The site presented by this helix-turn-helix domain-containing protein from Roseivirga poses a problem of mixed chemistry. Lysines and arginines lie beside aromatic and aliphatic side chains, with acidic residues close by. A binder must cover the nonpolar surface while replacing the water it strips from the charged groups. The binder here is an antibody Fv. All structures and changes in binding come from computation on predicted interfaces, and none is measured.

Target sequence: MSKHNSNLNLQIIPEEQFNSRIDKIEGTLSELLEFVKHINKASVIPNMLTSDQVMEALNIKRWKFDQLIADGELEYIRKGRKIYVPEASIKQYFGIK

Starting Fv: VH: EVQLVESGGGLVQPGGSLRLSCAASGFNIEDQSIHWVRQAPGKGLEWIGEIMLSASLKNVHEKFKDRFTISVDKAKNSAYLQMNSLRAEDTAVYYCTRQKDSDDSYNYMDVWGQGTLVTVSS VL: DIQLTQSPSSLSASVGDRVTITCRASESITFEDDNYLQWYQQKPGKAPKLLIYAASNLQSGVPSRFSGSGSGTDFTLTISSLQPEDFATYYCQQSLRRYTFGQGTKLEIK

Predicted structure:
């Protein structure tokens, strides 16, 4: 009789752990971004992340996100009050194509 | 009803500074995106930047961000454009304009001020 | 920046004429099936006035002789029967990223 010790280790990653995983990703940034979209149940738009999703994916606070936008380090699209960041912009920020 | 009024333009020497004001009435400036747009004599429209205080959004075009700063004073229901290190090419009419915001908005500028002239000349 | 190129840069026309002005974007300004392209009218000494938003929507109070069309990178403003008050400069503007204006089209009376 086997005892299965399966705590569900879903990739629900604390902010600190996200930063560590970015440095150690065996896969692509694209897989991380899709995971963040999945755990952040905000509305999903293909190839785009909300500001909350970006902040979670990069493990940053609002002031840093606002700085990245203002400095032109991340591109953004506005739809009214909402800010969307193209996935390509995040990949470019990390030097990934 | 809904109105924007610019003020603070005038003649200034190169290297000088000037602060433009944009007074809003008929709406809370804190809740809307306010843009600054300029137009040099005989030239087209040039976007400078935007601010929406309630969404913590502030963005000034790379061309201007080392010399120009945008701010809002919610108590006075006004936006400001601080311009430093002015050059002759900064001579223009400066407009403030409101971006219509809603969940389905298309980010269009529906209300414009009358403009204020800044002349940079020795 | 997304560049917008208007054609023509200027034109002369008579009252009653049909006028077409084009605007071409350097990259698509369609997002989620919506077009982030506006048209503004500006008369000498006055602020710009919104005519058309989202490529084809007529702003309140704008005469129905004005219409807009297009998607992606190619957009058109049409004035179906030119009136004396329509002689002005017309600007297209994209609002998808960092806001850009076309160089303008000056419409003069022939």
């Amino acid at each position: 009789m086997s005892k299965h010790n399966s705590n569900l280790n879903l990739q629900i990653i604390p902010e600190e752990q996200f930063n560590s995983r970015i440095d150690k990703i065996e896969g692509t940034l694209s897989e991380l971004l899709e995971f963040v979209k999945h755990i952040n149940k905000a509305s999903v738009i293909p190839n785009m992340l909300t500001s909350d999703q970006v902040m979670e994916a990069l493990n940053i606070k609002r002031w840093k996100f606002d700085q990245l936008i203002a400095d032109g380090e991340l591109e953004y699209i506005r739809k009214g009050r909402k800010i969307y960041v193209p996935e390509a912009s995040i990949k470019q920020y990390f030097g990934i194509k | 009803e809904v109105q924007l009024v610019e003020s603070g333009g005038g003649l200034v020497q190169p290297g000088g500074s000037l602060r433009l004001s944009c007074a809003a009435s008929g709406f809370n400036i804190e809740d809307q995106s306010i843009h600054w747009v300029r137009q040099a004599p005989g030239k087209g429209l040039e976007w400078i930047g935007e601010i929406m205080l309630s969404a913590s959004l502030k963005n000034v075009h790379e061309k201007f961000k080392d010399r120009f700063t945008i701010s809002v004073d919610k108590a006075k229901n006004s936006a400001y454009l601080q311009m430093n290190s002015l050059r002759a090419e900064d001579t223009a009419v400066y407009y403030c304009t409101r971006q219509k915001d809603s969940d389905d908005s298309y980010n269009y500028m529906d209300v414009w001020g009358q403009g204020t002239l800044v002349t940079v000349s020795s | 920046d997304i560049q917008l190129t208007q054609s023509p840069s200027s034109l002369s026309a008579s009252v009653g004429d049909r006028v077409t002005i084009t605007c071409r974007a350097s990259e698509s300004i369609t997002f989620e099936d919506d077009n982030y392209l506006q048209w503004y009218q500006q008369k000498p000494g006055k602020a710009p006035k919104l005519l058309i938003y989202a490529a084809s929507n007529l702003q309140s109070g704008v005469p129905s002789r004005f219409s807009g069309s297009g998607s992606g990178t190619d957009f058109t403003l049409t004035i179906s029967s030119l009136q004396p008050e329509d002689f002005a400069t017309y600007y297209c503007q994209q609002s998808l990223r960092r806001y850009t204006f076309g160089q303008g089209t000056k419409l003069e009376i022939k």

Numbering runs sequentially along each chain rather than following an antibody convention. Binder residues are labelled heavy or light, and all others belong to the target.

## Candidate 1: heavy Q32Y

Heavy Q32, in CDR-H1, has no lasting contact with the target. With tyrosine in its place the modelled interaction gets stronger, and this candidate becomes the running best. The tyrosine makes no steady contact either, so its effect is probably indirect. Elsewhere, light E32 gains a salt bridge to K79 and heavy D101 a backbone hydrogen bond to R81, while heavy Q99 loses its hydrogen bond to R78.

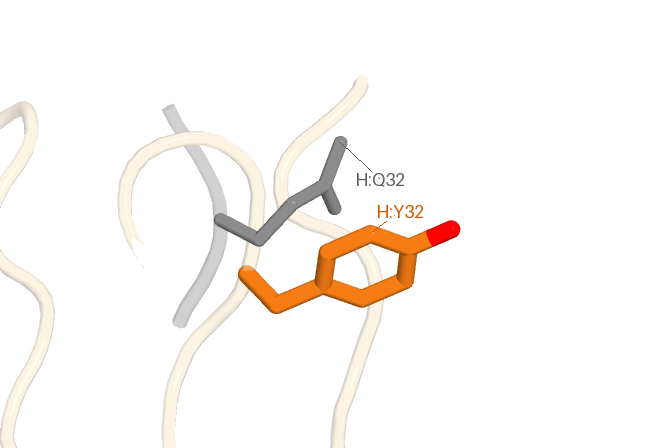
Heavy Q32Y, with the old side chain gray and the new one orange; target residues, blue in these close-ups, are too distant to appear here. In every panel, a dashed line is a polar contact in that particular model; only those that persist from model to model count as bonds in the text.

## Candidate 2: heavy S102G

Heavy S102, in CDR-H3, only grazes G80 and R81. Replacing it with glycine is predicted to destabilize the complex, and the substitution is dropped. The glycine stays marginally in touch with G80, and heavy A55 loses a backbone hydrogen bond to R62. Added loop flexibility may be the cost.

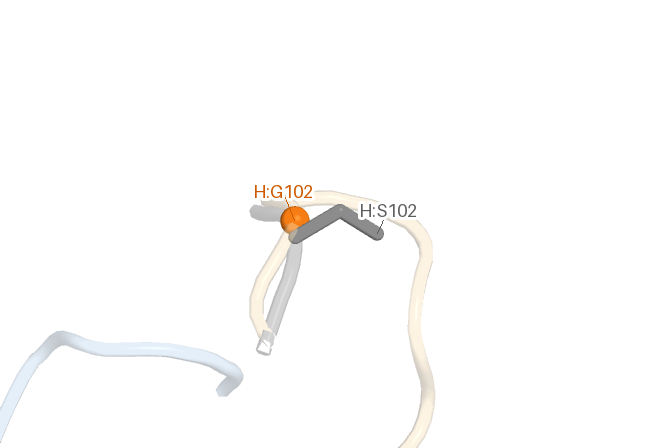
Heavy S102G, with no target residue near enough to draw.

## Candidate 3: heavy D101Q and light F31A

Heavy D101, in CDR-H3, forms a salt bridge with R78 and contacts R81. Light F31, in CDR-L1, rests against I45, M48, I77 and Y84. With glutamine and alanine in their places, the modelled interface deteriorates sharply, and the Fv can no longer be placed reliably. Losing either the charge or the ring that covers this hydrophobic patch could be responsible.

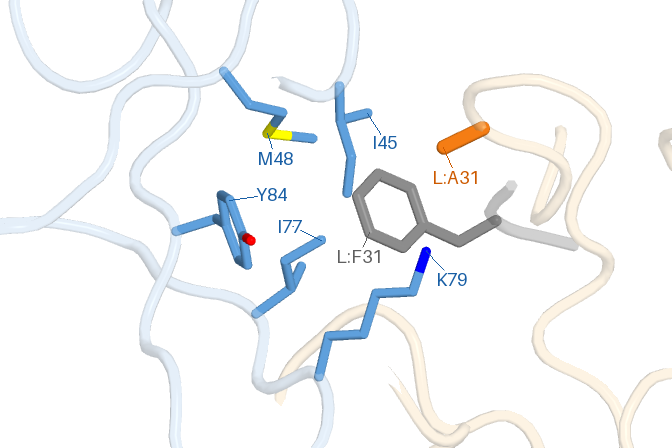
Light F31A beside target I45, M48, I77, K79 and Y84.

## Candidate 4: heavy A55I and light E32D

Heavy A55, in CDR-H2, hydrogen-bonds to R62 through its backbone, while light E32, in CDR-L1, touches I45 and pairs with K79. Introducing isoleucine and aspartate is predicted to stabilize the complex, and both are carried forward. Heavy I55 lies against R81, and light D32 keeps the salt bridge to K79. The larger hydrophobic side chain plausibly suits the arginine's aliphatic stem, although the two contributions cannot be separated.

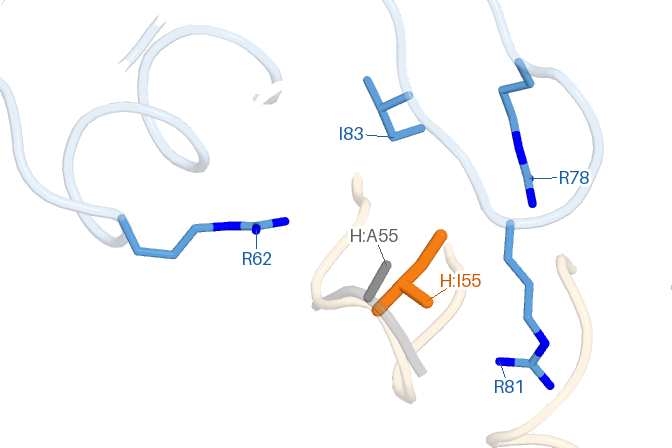
Heavy A55I with target R62, R78, R81 and I83.

## Candidate 5: light Y36H and light R97K

Light Y36, in CDR-L1, brushes R78 and K79, and light R97, in CDR-L3, leans on E75. With histidine and lysine, the modelled interaction gets much weaker, and the running best stands. Light H36 meets K79, but light K97 leaves E75 and only skims Y76 and I77. Heavy L57 also loses I83, suggesting that the disturbance spreads across both chains.

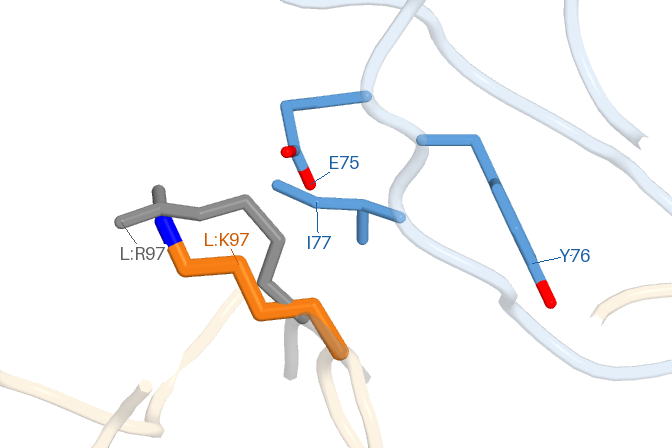
Light R97K near target E75, Y76 and I77.

## Candidate 6: heavy E50S and light F31Y

Heavy E50, in CDR-H2, hydrogen-bonds to Y76 and forms a salt bridge with R78, while light F31 covers I45, M48 and I77. Changing them to serine and tyrosine is predicted to destabilize the complex severely, leaving no trustworthy binding geometry. Serine lacks glutamate's reach and charge, and tyrosine brings a hydroxyl to a nonpolar patch. Either could explain the result.

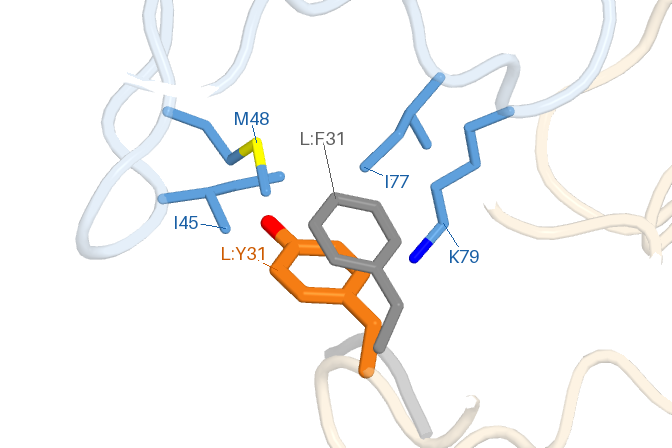
Light F31Y laid onto the earlier design's pose, with target I45, M48, I77 and K79.

## Candidate 7: heavy E50D and heavy S102D

Aspartate replaces both heavy E50, the partner of Y76 and R78, and heavy S102, which lies just within reach of G80. The modelled interface deteriorates greatly, so neither is retained. Heavy D50 loses Y76 and scarcely reaches R78, and heavy D102 remains peripheral to G80 and R81. Length may matter more than charge at heavy position 50, though the second substitution could share the blame.

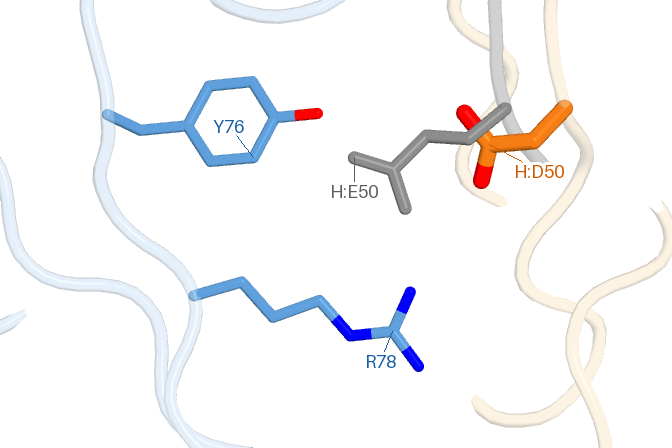
Heavy E50D with target Y76 and R78.

## Candidate 8: heavy L57R

Heavy L57, in CDR-H2, nestles against Y76, R78 and I83. Arginine here makes the modelled interaction far weaker and is rejected. The new side chain turns to R62, F65 and D66, gaining a salt bridge with D66 but approaching the like charge of R62. Heavy E50 also loses Y76. The new ion pair apparently cannot make up for the leucine's hydrophobic fit.

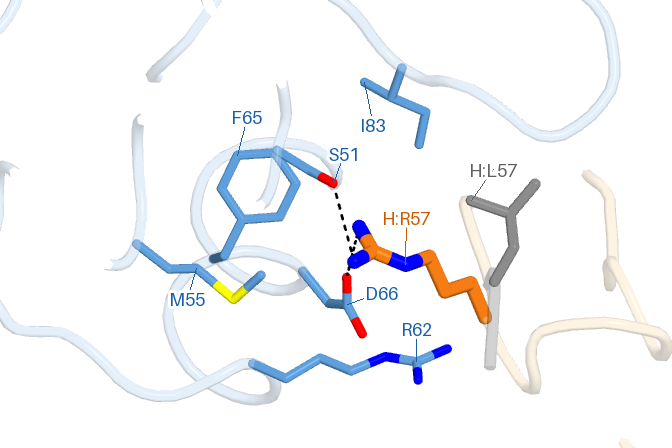
Heavy L57R, with the old binder laid onto the new pose, among target residues including R62, F65, D66 and I83.

## Candidate 9: heavy S56K and light Y36T

Heavy S56, in CDR-H2, is in faint contact with D66, as light Y36 is with R78 and K79. With lysine and threonine the modelled interface deteriorates, and the pair is set aside. Heavy K56 forms no salt bridge with D66, and light T36 has no steady partner. Heavy N107 also loses its packing against R78, so the tyrosine may help support neighbouring contacts.

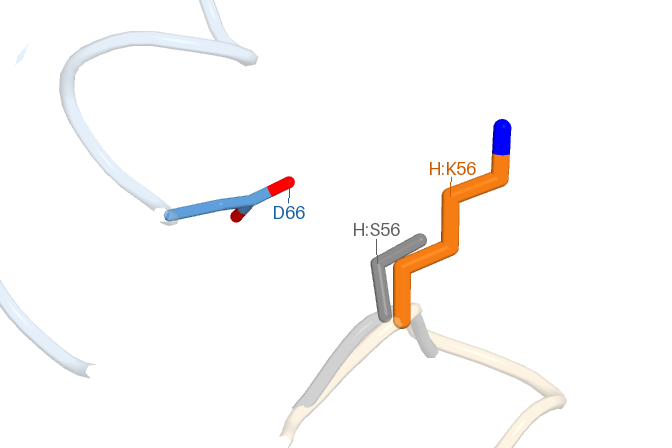
Heavy S56K near target D66.

## Candidate 10: heavy S33R and light D32F

Heavy S33, in CDR-H1, hydrogen-bonds to R78, and light D32 pairs with K79. Arginine and phenylalanine at these positions are predicted to destabilize the complex drastically, and no dependable arrangement emerges. One substitution would bring a bulky cation toward R78 and the other removes the counter-charge to K79, so both are plausible liabilities.

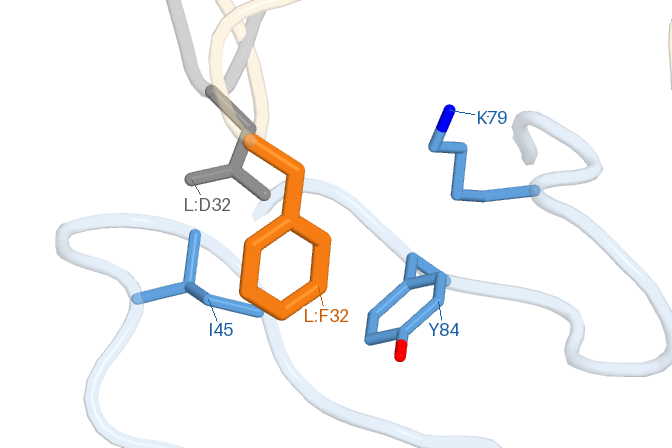
Light D32F with target I45, K79 and Y84.

## Candidate 11: heavy I55D and light D32Y

Heavy I55, which lies along R81, becomes aspartate, and light D32, the partner of K79, becomes tyrosine. The modelled interaction gets much weaker, with the Fv's position again unresolved. Offering R81 an acid evidently does not offset giving up both a nonpolar contact and the K79 salt bridge.

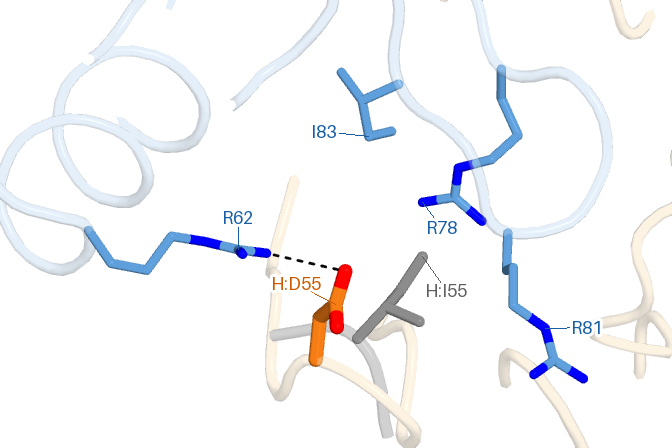
Heavy I55D among target R62, R78, R81 and I83.

## Candidate 12: heavy S54D and light L96M

Heavy S54, in CDR-H2, hydrogen-bonds to R81, and light L96, in CDR-L3, sits against I77. With aspartate and methionine, the modelled interface deteriorates markedly, and both are discarded. Locally they look favorable: heavy D54 forms a salt bridge with R81, and light M96 keeps I77 and adds a backbone hydrogen bond to R78. However, heavy L57 loses Y76 and I83, which may outweigh these gains.

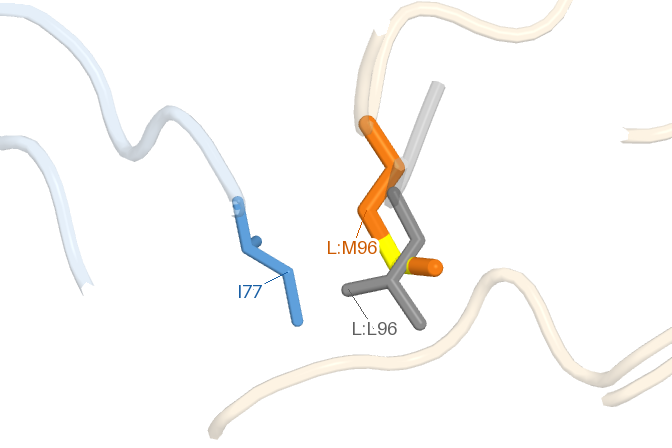
Light L96M beside target I77.

## Candidate 13: heavy Q99S and heavy D103E

In CDR-H3, heavy Q99 only skirts R78 and G80, and heavy D103 lies loosely beside K79, G80 and R81. With serine and glutamate the modelled interaction gets stronger, giving a new running best. Heavy S99 hydrogen-bonds to R78, as does the backbone of heavy K100, and heavy E103 settles against K79. R78 meanwhile gives up its bonds to heavy S33 and heavy E50. The pair probably lets the loop fit this basic stretch more closely.

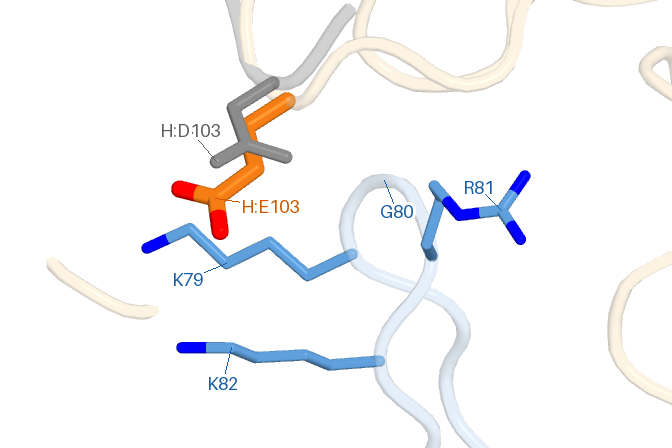
Heavy D103E with target K79, G80, R81 and K82.

## Candidate 14: heavy K58R

Heavy K58, in CDR-H2, makes only glancing contact with I69 and A70. Arginine leaves the modelled interaction essentially unchanged, and lysine is kept. The contacts remain equally slight, as expected for a conservative exchange at the rim.

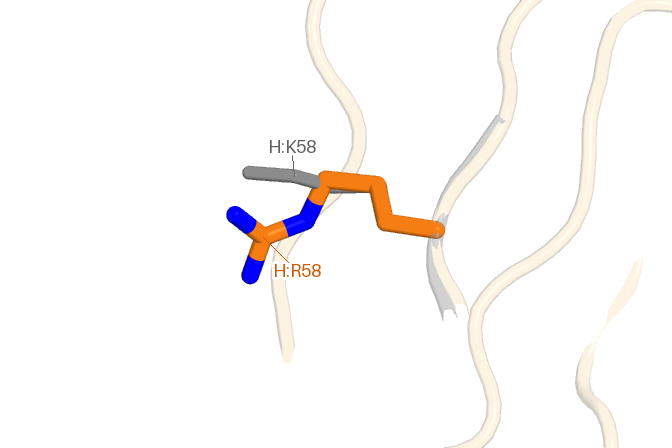
Heavy K58R, with no target residue within drawing range.

## Candidate 15: heavy L57V

In the running best, heavy L57 fits against Y76 and I83. Shortening it to valine is predicted to destabilize the complex substantially, so leucine stays. Valine loses Y76 and hardly reaches I83, and new salt bridges from heavy E50 to R78 and light D34 to K79 do not compensate. Together with the arginine result, this suggests that the position needs both leucine's reach and its hydrophobicity.

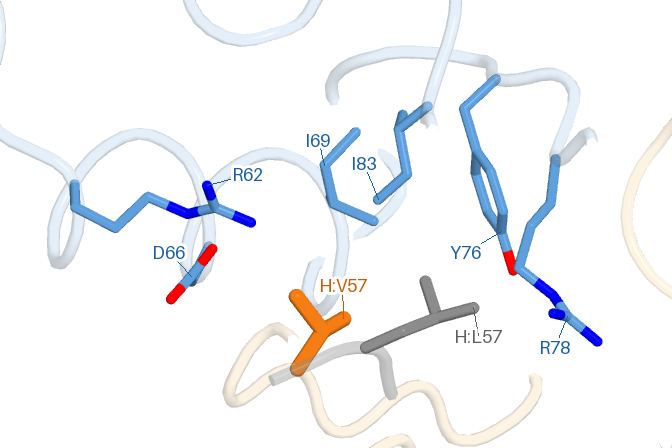
Heavy L57V among target R62, D66, I69, Y76, R78 and I83.

## What the target asks of a binder

Candidate 13 is the best design overall, carrying heavy Q32Y, A55I, Q99S and D103E with light E32D. Its interface is modelled with confidence, and its predicted binding is far stronger than that of the starting Fv.

Final Fv: VH: EVQLVESGGGLVQPGGSLRLSCAASGFNIEDYSIHWVRQAPGKGLEWIGEIMLSISLKNVHEKFKDRFTISVDKAKNSAYLQMNSLRAEDTAVYYCTRSKDSEDSYNYMDVWGQGTLVTVSS VL: DIQLTQSPSSLSASVGDRVTITCRASESITFDDDNYLQWYQQKPGKAPKLLIYAASNLQSGVPSRFSGSGSGTDFTLTISSLQPEDFATYYCQQSLRRYTFGQGTKLEIK

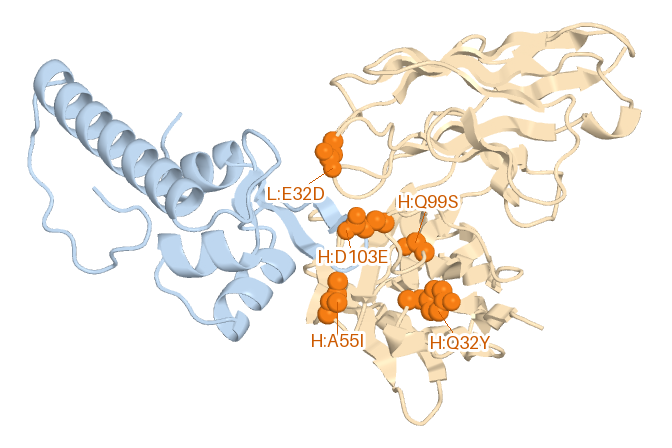
The final complex, with the target pale blue, the binder pale orange and the side chains that differ from the start as orange spheres.

The predictions favor close nonpolar cover of the target's hydrophobic residues. The clearest case is leucine at heavy 57, against Y76 and I83. Isoleucine at heavy 55 meets R81 and I83, phenylalanine at light 31 covers I45, M48, I77 and Y84, and leucine at light 96 adds to I77, though these were changed only in pairs.

Around this cover, the favored design has well-placed polar partners. Heavy E50 reaches Y76, heavy S99 and heavy N107 hydrogen-bond to R78, and heavy S54 and heavy D101 engage R81. Light D32 and heavy E103 attend to K79, while light R97 pairs with E75. Tyrosine at heavy 32 appears to help indirectly.

The predictions argue against shortening or charging heavy L57 and against glycine at heavy 102. Less directly, they discourage shortening heavy E50, altering light F31 or light Y36, and replacing the acid at light 32 with an aromatic ring. Added salt bridges do not rescue any candidate in which heavy position 57 loses its hold on Y76 and I83.